# Design review: a minibinder against a DUF1963 domain-containing protein

The target is a DUF1963 domain-containing protein, or one domain of it: MNFNIESMTGQERDAFWVANLRAARKMLDALAPEAVQLDHWRRPGDPSACFGGWLPTDPYFQSLGVTANSVLGYPQLSGHNDWIEHFDVAMILFGDERMFFARDWSWDEFEADLSHTDHQVVLHRISNRLHKLGEEN

The starting design is an 86-residue minibinder: GKLTPEQEEFVEEIRKEAEKTHKNIVKTVKEGKMTKMKAGEFAYELKVLGRYLIFIMEDPDLANDEKLQELLDDIYALEDDLEPFL

Every structure here is modeled and every binding outcome predicted from the modeled interface, not measured.

Two binder helices meet the target. Helix 1 lays Phe10 and Glu13 against the target's Val71 and Leu72, while its Glu17 hydrogen-bonds to target Tyr74 and His86 and its Lys20 forms a salt bridge with target Glu85. Helix 2 runs from the target's Phe87, Phe101 and Trp105 to the loop bearing Trp41 and Arg43.

Each trial modifies the incumbent, the best design so far, and its substitutions are carried forward only if it takes that place.

## Helix 2 and the target's loops

Trial 1 puts phenylalanine in place of Tyr44, which hydrogen-bonds to the target's Leu38 backbone and rests against its Trp41, Phe87 and Ala102. Against the incumbent, the predicted result is about equivalent, so tyrosine stays. The new ring keeps the packing and adds target Asp39 and Trp105, which may offset the lost hydrogen bond.

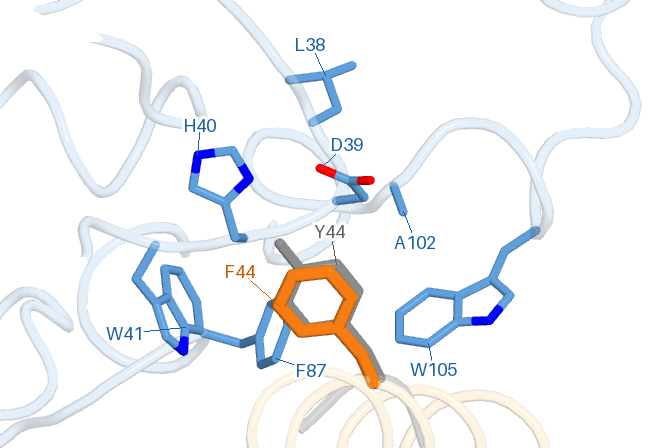
Phenylalanine (orange) in place of Tyr44 (gray), with target residues in blue, including Leu38, Trp41, Phe87 and Ala102. Throughout, dashed lines are the polar contacts of just the one model drawn; a bond that most other predictions lack is treated as absent in the text.

Trial 2 puts methionine in place of Gly40, which has no steady target contact, and serine in place of Ala43, which touches target Trp105. The pair likely makes a better binder and becomes the incumbent. Met40 reaches target Phe101, while Ser43 has no lasting partner. The new hydrophobic contact may outweigh hydrogen bonds lost at binder positions 44 and 45, though neither substitution is tested alone.

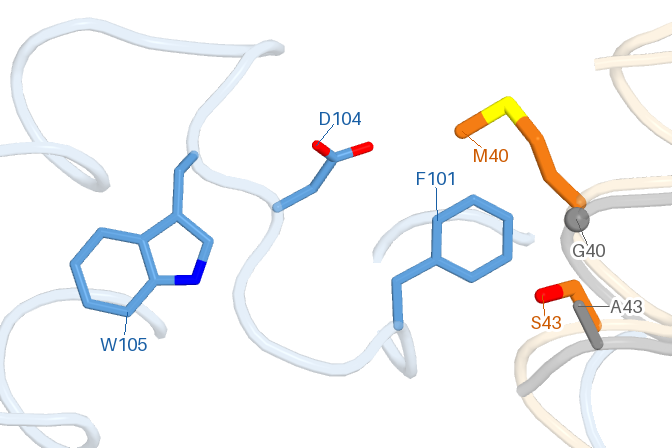
Methionine in place of Gly40 and serine in place of Ala43, beside target Phe101, Asp104 and Trp105.

Trial 3 puts serine in place of Tyr52, which lies against the target's His40, Arg43 and Leu72 and hydrogen-bonds to nearby target backbone. With serine, the binder is expected to bind more tightly, and it becomes the incumbent. Ser52 makes no steady contact, but on helix 1, Glu6 gains target Pro44, Phe10 gains target Arg43, and Lys20 bonds to target Tyr74. Removing the ring may let that helix settle closer.

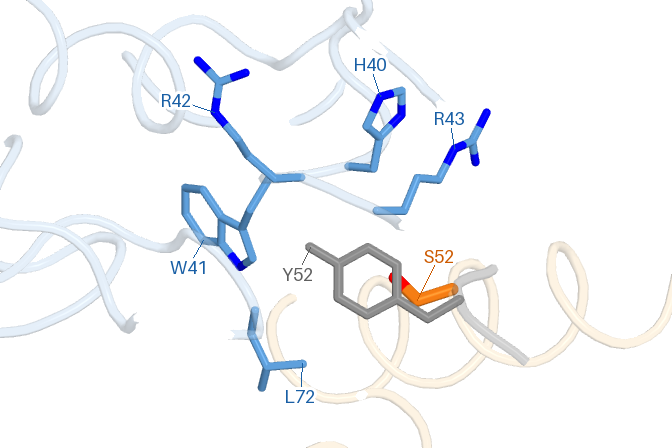
Serine in place of Tyr52, with the target's His40 to Arg43 and Leu72.

## Both helices around the target's Arg43 and Leu72

Trial 4 puts phenylalanine in place of Glu9, a helix 1 residue touching target Val71. Compared with the incumbent, this produces much looser predicted binding. The ring only grazes Val71, and binder Phe10 loses that residue too, suggesting that the added bulk disturbs the helix's seating.

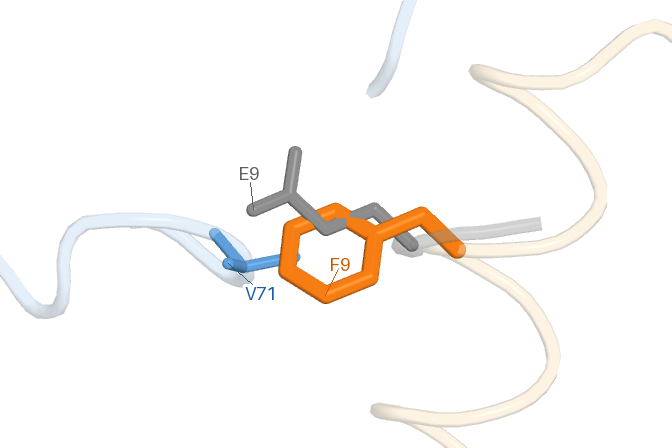
Phenylalanine in place of Glu9, beside target Val71.

Trial 5 puts phenylalanine in place of Tyr44, now against target Phe87, Phe101 and Trp105, and tyrosine in place of the unengaged Ser52. Carrying both, the binder forms a weaker predicted interaction than the incumbent. Tyr52 recovers bonds to the target's Arg42 and Leu72 backbone, but helix 1 loses its hold on target Arg43 and Pro44. Trials 1 and 3 make the returning tyrosine the likelier cause.

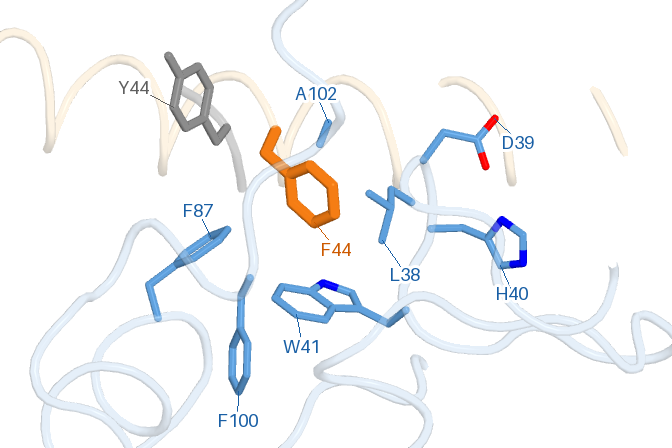
Phenylalanine in place of Tyr44, among target residues including Asp39, Trp41, Phe87 and Ala102.

Trial 6 puts leucine in place of Phe10, which nestles among target Arg43, Pro44, Val71 and Leu72, and glutamine in place of Glu45, which bonds to the target's His86 and touches its Phe87. Swapping these in is predicted to leave a far weaker binder. The model cannot place it reliably, so its contacts are unknown. Leucine may be too small to bridge the two target loops.

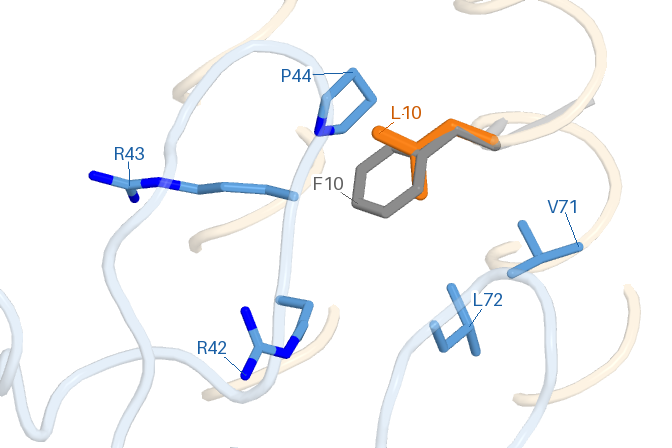
Leucine in place of Phe10, laid onto the earlier pose beside target Arg43, Pro44, Val71 and Leu72.

Trial 7 puts aspartate in place of that same Phe10 and alanine in place of Phe55, which leans on target Arg43 from helix 2. Against the incumbent, the predicted result is far worse. The binder sits differently, and neither new residue keeps a target contact. A carboxylate probably suits the largely hydrophobic site of Phe10 poorly, though the two effects are not separated.

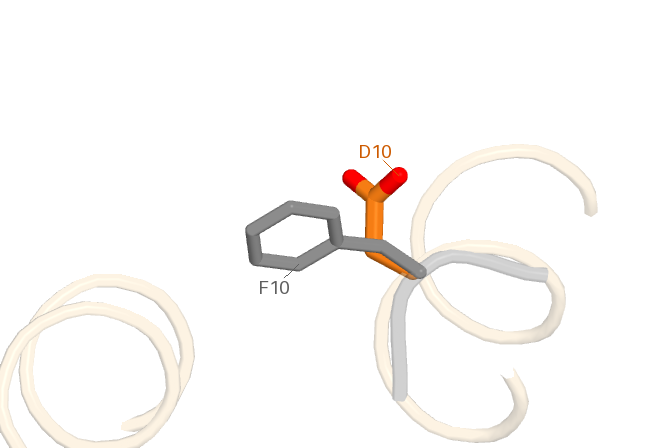
Aspartate in place of Phe10, with the old binder laid onto the new pose.

Trial 8 puts leucine in place of Glu6, which touches target Pro44, and aspartate in place of Glu13, which lies along target Val71 and Leu72. The pair likely makes a much poorer binder, and no dependable bound arrangement emerges. Aspartate may lack the length to pack as glutamate does, but the leucine could also be responsible.

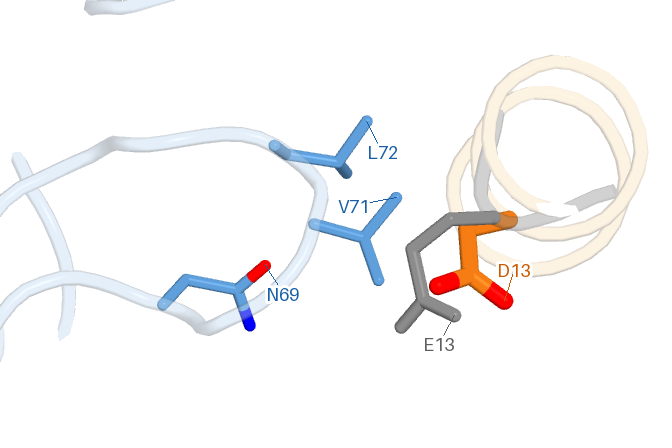
Aspartate in place of Glu13, near target Asn69, Val71 and Leu72.

## The middle of helix 2

Trial 9 puts glutamine in place of Glu41, which touches target Phe87 close to the target's acidic Asp88 and Glu97. With glutamine, the binder is expected to bind far less tightly, and its placement becomes uncertain. Removing a charge near like charges would ordinarily help, so the contacts do not explain this result.

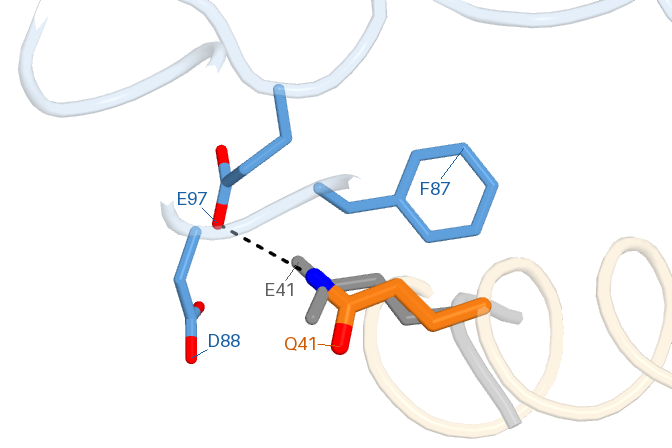
Glutamine in place of Glu41, with target Phe87, Asp88 and Glu97.

Trial 10 puts phenylalanine in place of Tyr44, on the target's Phe87, Phe101 and Trp105, and glutamine in place of Glu45, the partner of target His86. Compared with the incumbent, the pair produces tighter predicted binding and is carried forward. Phe44 meets target Phe87, Phe101 and Ala102, and Gln45 bonds to both target Trp41 and His86. An amide can donate as well as accept hydrogen bonds, which may suit this spot, though glutamine is never tested alone here.

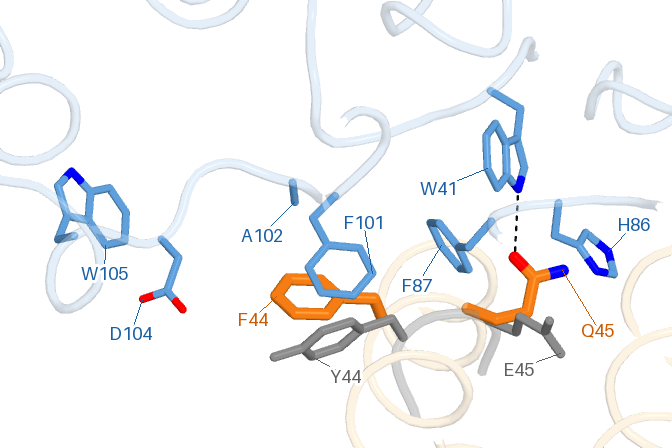
Phenylalanine in place of Tyr44 and glutamine in place of Glu45, near target Trp41, His86, Phe87 and Phe101.

## The face of helix 1

Trial 11 puts tryptophan in place of Phe10, now against target Arg43, Pro44 and Leu72, and arginine in place of Ile14, which just brushes that leucine. Carrying both, the binder forms a far weaker predicted interaction than the incumbent, with no trustworthy placement. Either a larger ring or a new charge could disrupt packing around target Leu72.

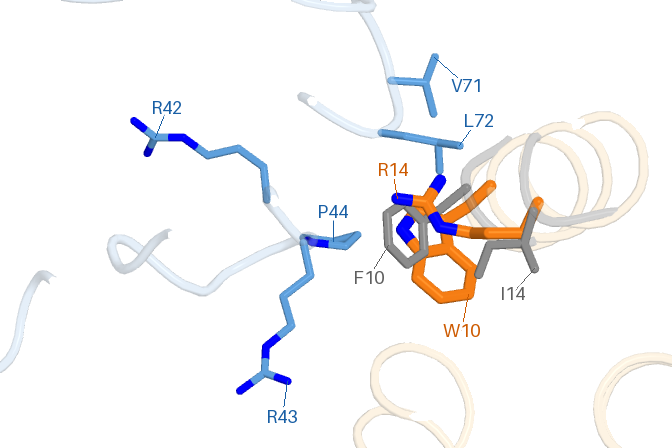
Tryptophan in place of Phe10 and arginine in place of Ile14, laid onto the earlier pose beside target Arg43, Pro44 and Leu72.

Trial 12 puts lysine in place of Glu6, beside target Pro44, and isoleucine in place of Glu17, which bonds to target Tyr74 and His86. Swapping these in is expected to leave a much weaker binder. Lys6 finds no steady partner, Ile17 touches target Leu72 and Trp83, and binder Lys20 loses its salt bridge. Isoleucine's side chain cannot hydrogen-bond, so the broken polar network is a plausible cause.

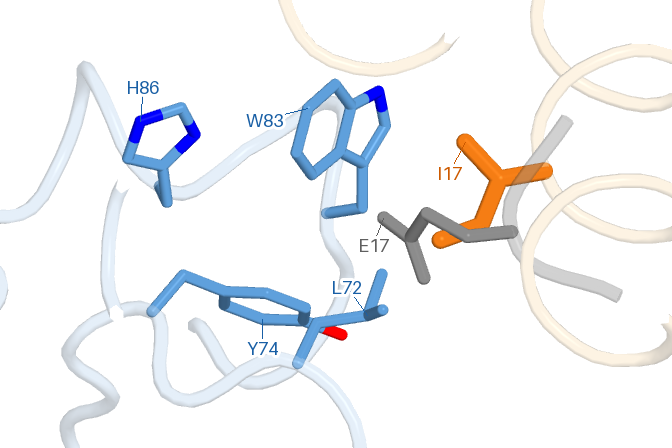
Isoleucine in place of Glu17, with target Leu72, Tyr74, Trp83 and His86.

Trial 13 puts tyrosine in place of Ile14, at the edge of target Leu72, and phenylalanine in place of Glu17, the partner of target Tyr74 and His86. Against the incumbent, the computed result is far worse. No reliable complex emerges, but lost hydrogen bonds and crowding by the two rings could both contribute.

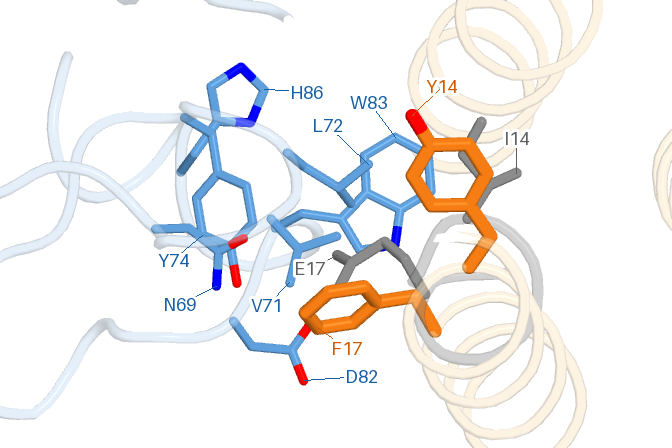
Phenylalanine in place of Glu17 and tyrosine in place of Ile14, near target Leu72, Tyr74, Trp83 and His86.

## Helices 2 and 3

Trial 14 puts tryptophan in place of Gln45, which links target Trp41 and His86. This likely makes a much poorer binder than the incumbent. The indole touches target Trp41, Tyr74, Trp83 and His86, but glutamine's hydrogen bonds vanish, as do the links from binder Glu17 and Lys20 to target His86 and Glu85. The extra packing apparently cannot repay those polar losses.

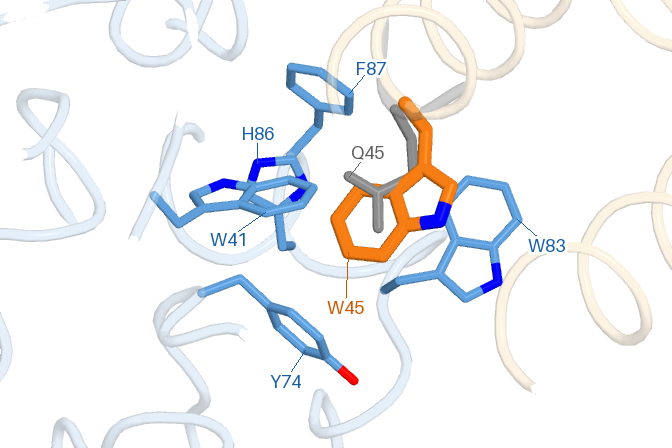
Tryptophan in place of Gln45, among target Trp41, Tyr74, Trp83, His86 and Phe87.

Trial 15 puts tyrosine in place of Ser52, which scarcely reaches target His40, and aspartate in place of Phe55, which rests on target Arg43 and Asp46. With both, the binder is expected to bind more tightly, and it becomes the incumbent. Tyr52 lies against the target's Arg43 and Leu72 and bonds to the latter's backbone, while Asp55 has no steady contact. Binder Phe44 gains target Asp39, His40 and Trp41, although helix 1 lets go of target Pro44. Since tyrosine fares worse alongside Phe55 in trials 3 and 5, the two rings may compete for room near target Arg43, though binder position 45 also differs here.

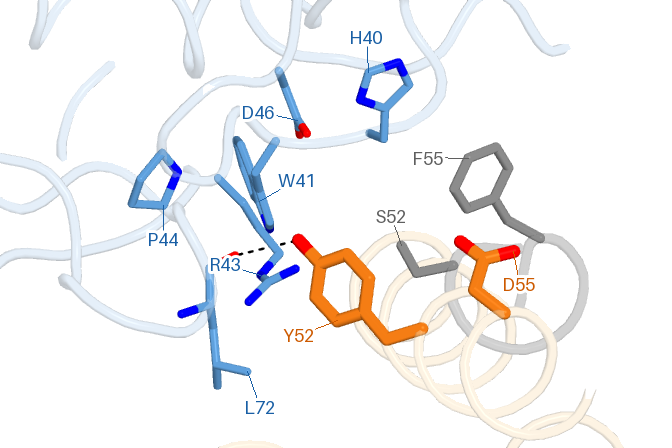
Tyrosine in place of Ser52 and aspartate in place of Phe55, near target His40, Arg43, Asp46 and Leu72.

Trial 16 puts isoleucine in place of Glu79, a helix 3 residue with no steady target contact. Compared with the incumbent, this produces looser predicted binding. Ile79 also stays off the target, yet binder Gln45 loses its bonds to target Trp41 and His86. The effect seems indirect, and the contacts do not show how it arises.

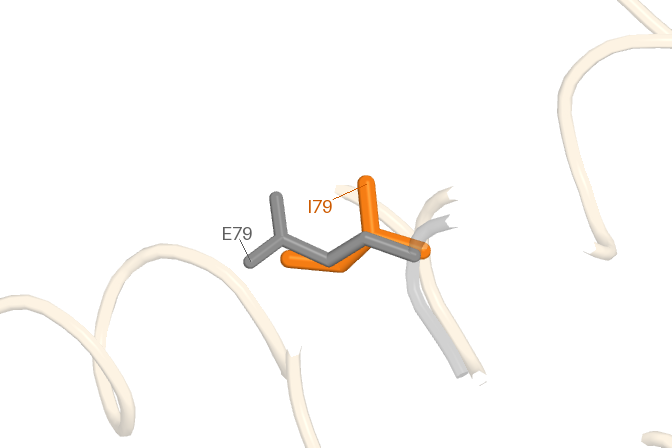
Isoleucine in place of Glu79, with no target residue close enough to draw.

## The whole interface

The best design is that of trial 15, predicted to bind far better than the start: GKLTPEQEEFVEEIRKEAEKTHKNIVKTVKEGKMTKMKAMEFSFQLKVLGRYLIDIMEDPDLANDEKLQELLDDIYALEDDLEPFL

It differs from the start at Met40, Ser43, Phe44, Gln45 and Asp55, with position 52 back at tyrosine, and its interface is modeled with confidence.

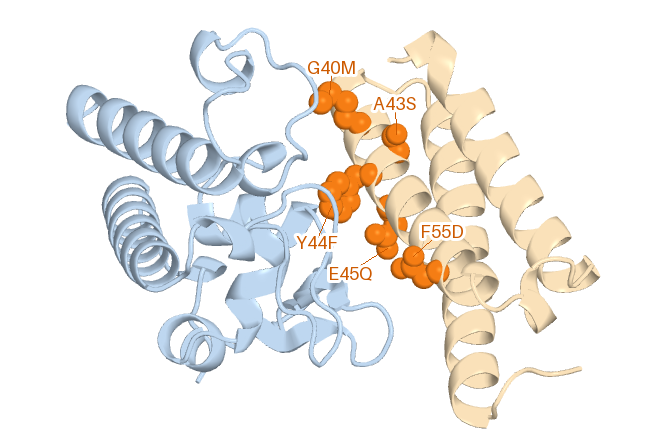
The final complex, with the target pale blue, the binder pale orange and side chains that differ from the start as orange spheres.

On helix 1, the predictions favor the original residues: a phenyl ring at position 10 between target Arg43 and Leu72, glutamate at 13 along target Val71, glutamate at 17 bonding to target His86, and lysine at 20 opposite target Glu85.

On helix 2, they favor a combination of methionine at 40 on target Phe101, glutamate at 41 despite its acidic neighbors, an aromatic ring at 44 between target Trp41 and Phe87, and an amide at 45 linking target Trp41 and His86. Tyrosine at 52 is favored in the design that also has aspartate at 55.

The predictions argue against large rings at binder positions 9 and 45, and against assuming that a residue off the interface, such as Glu79, is free to change. On the evidence of paired substitutions, they also discourage replacing Phe10, enlarging Ile14 or making position 17 hydrophobic.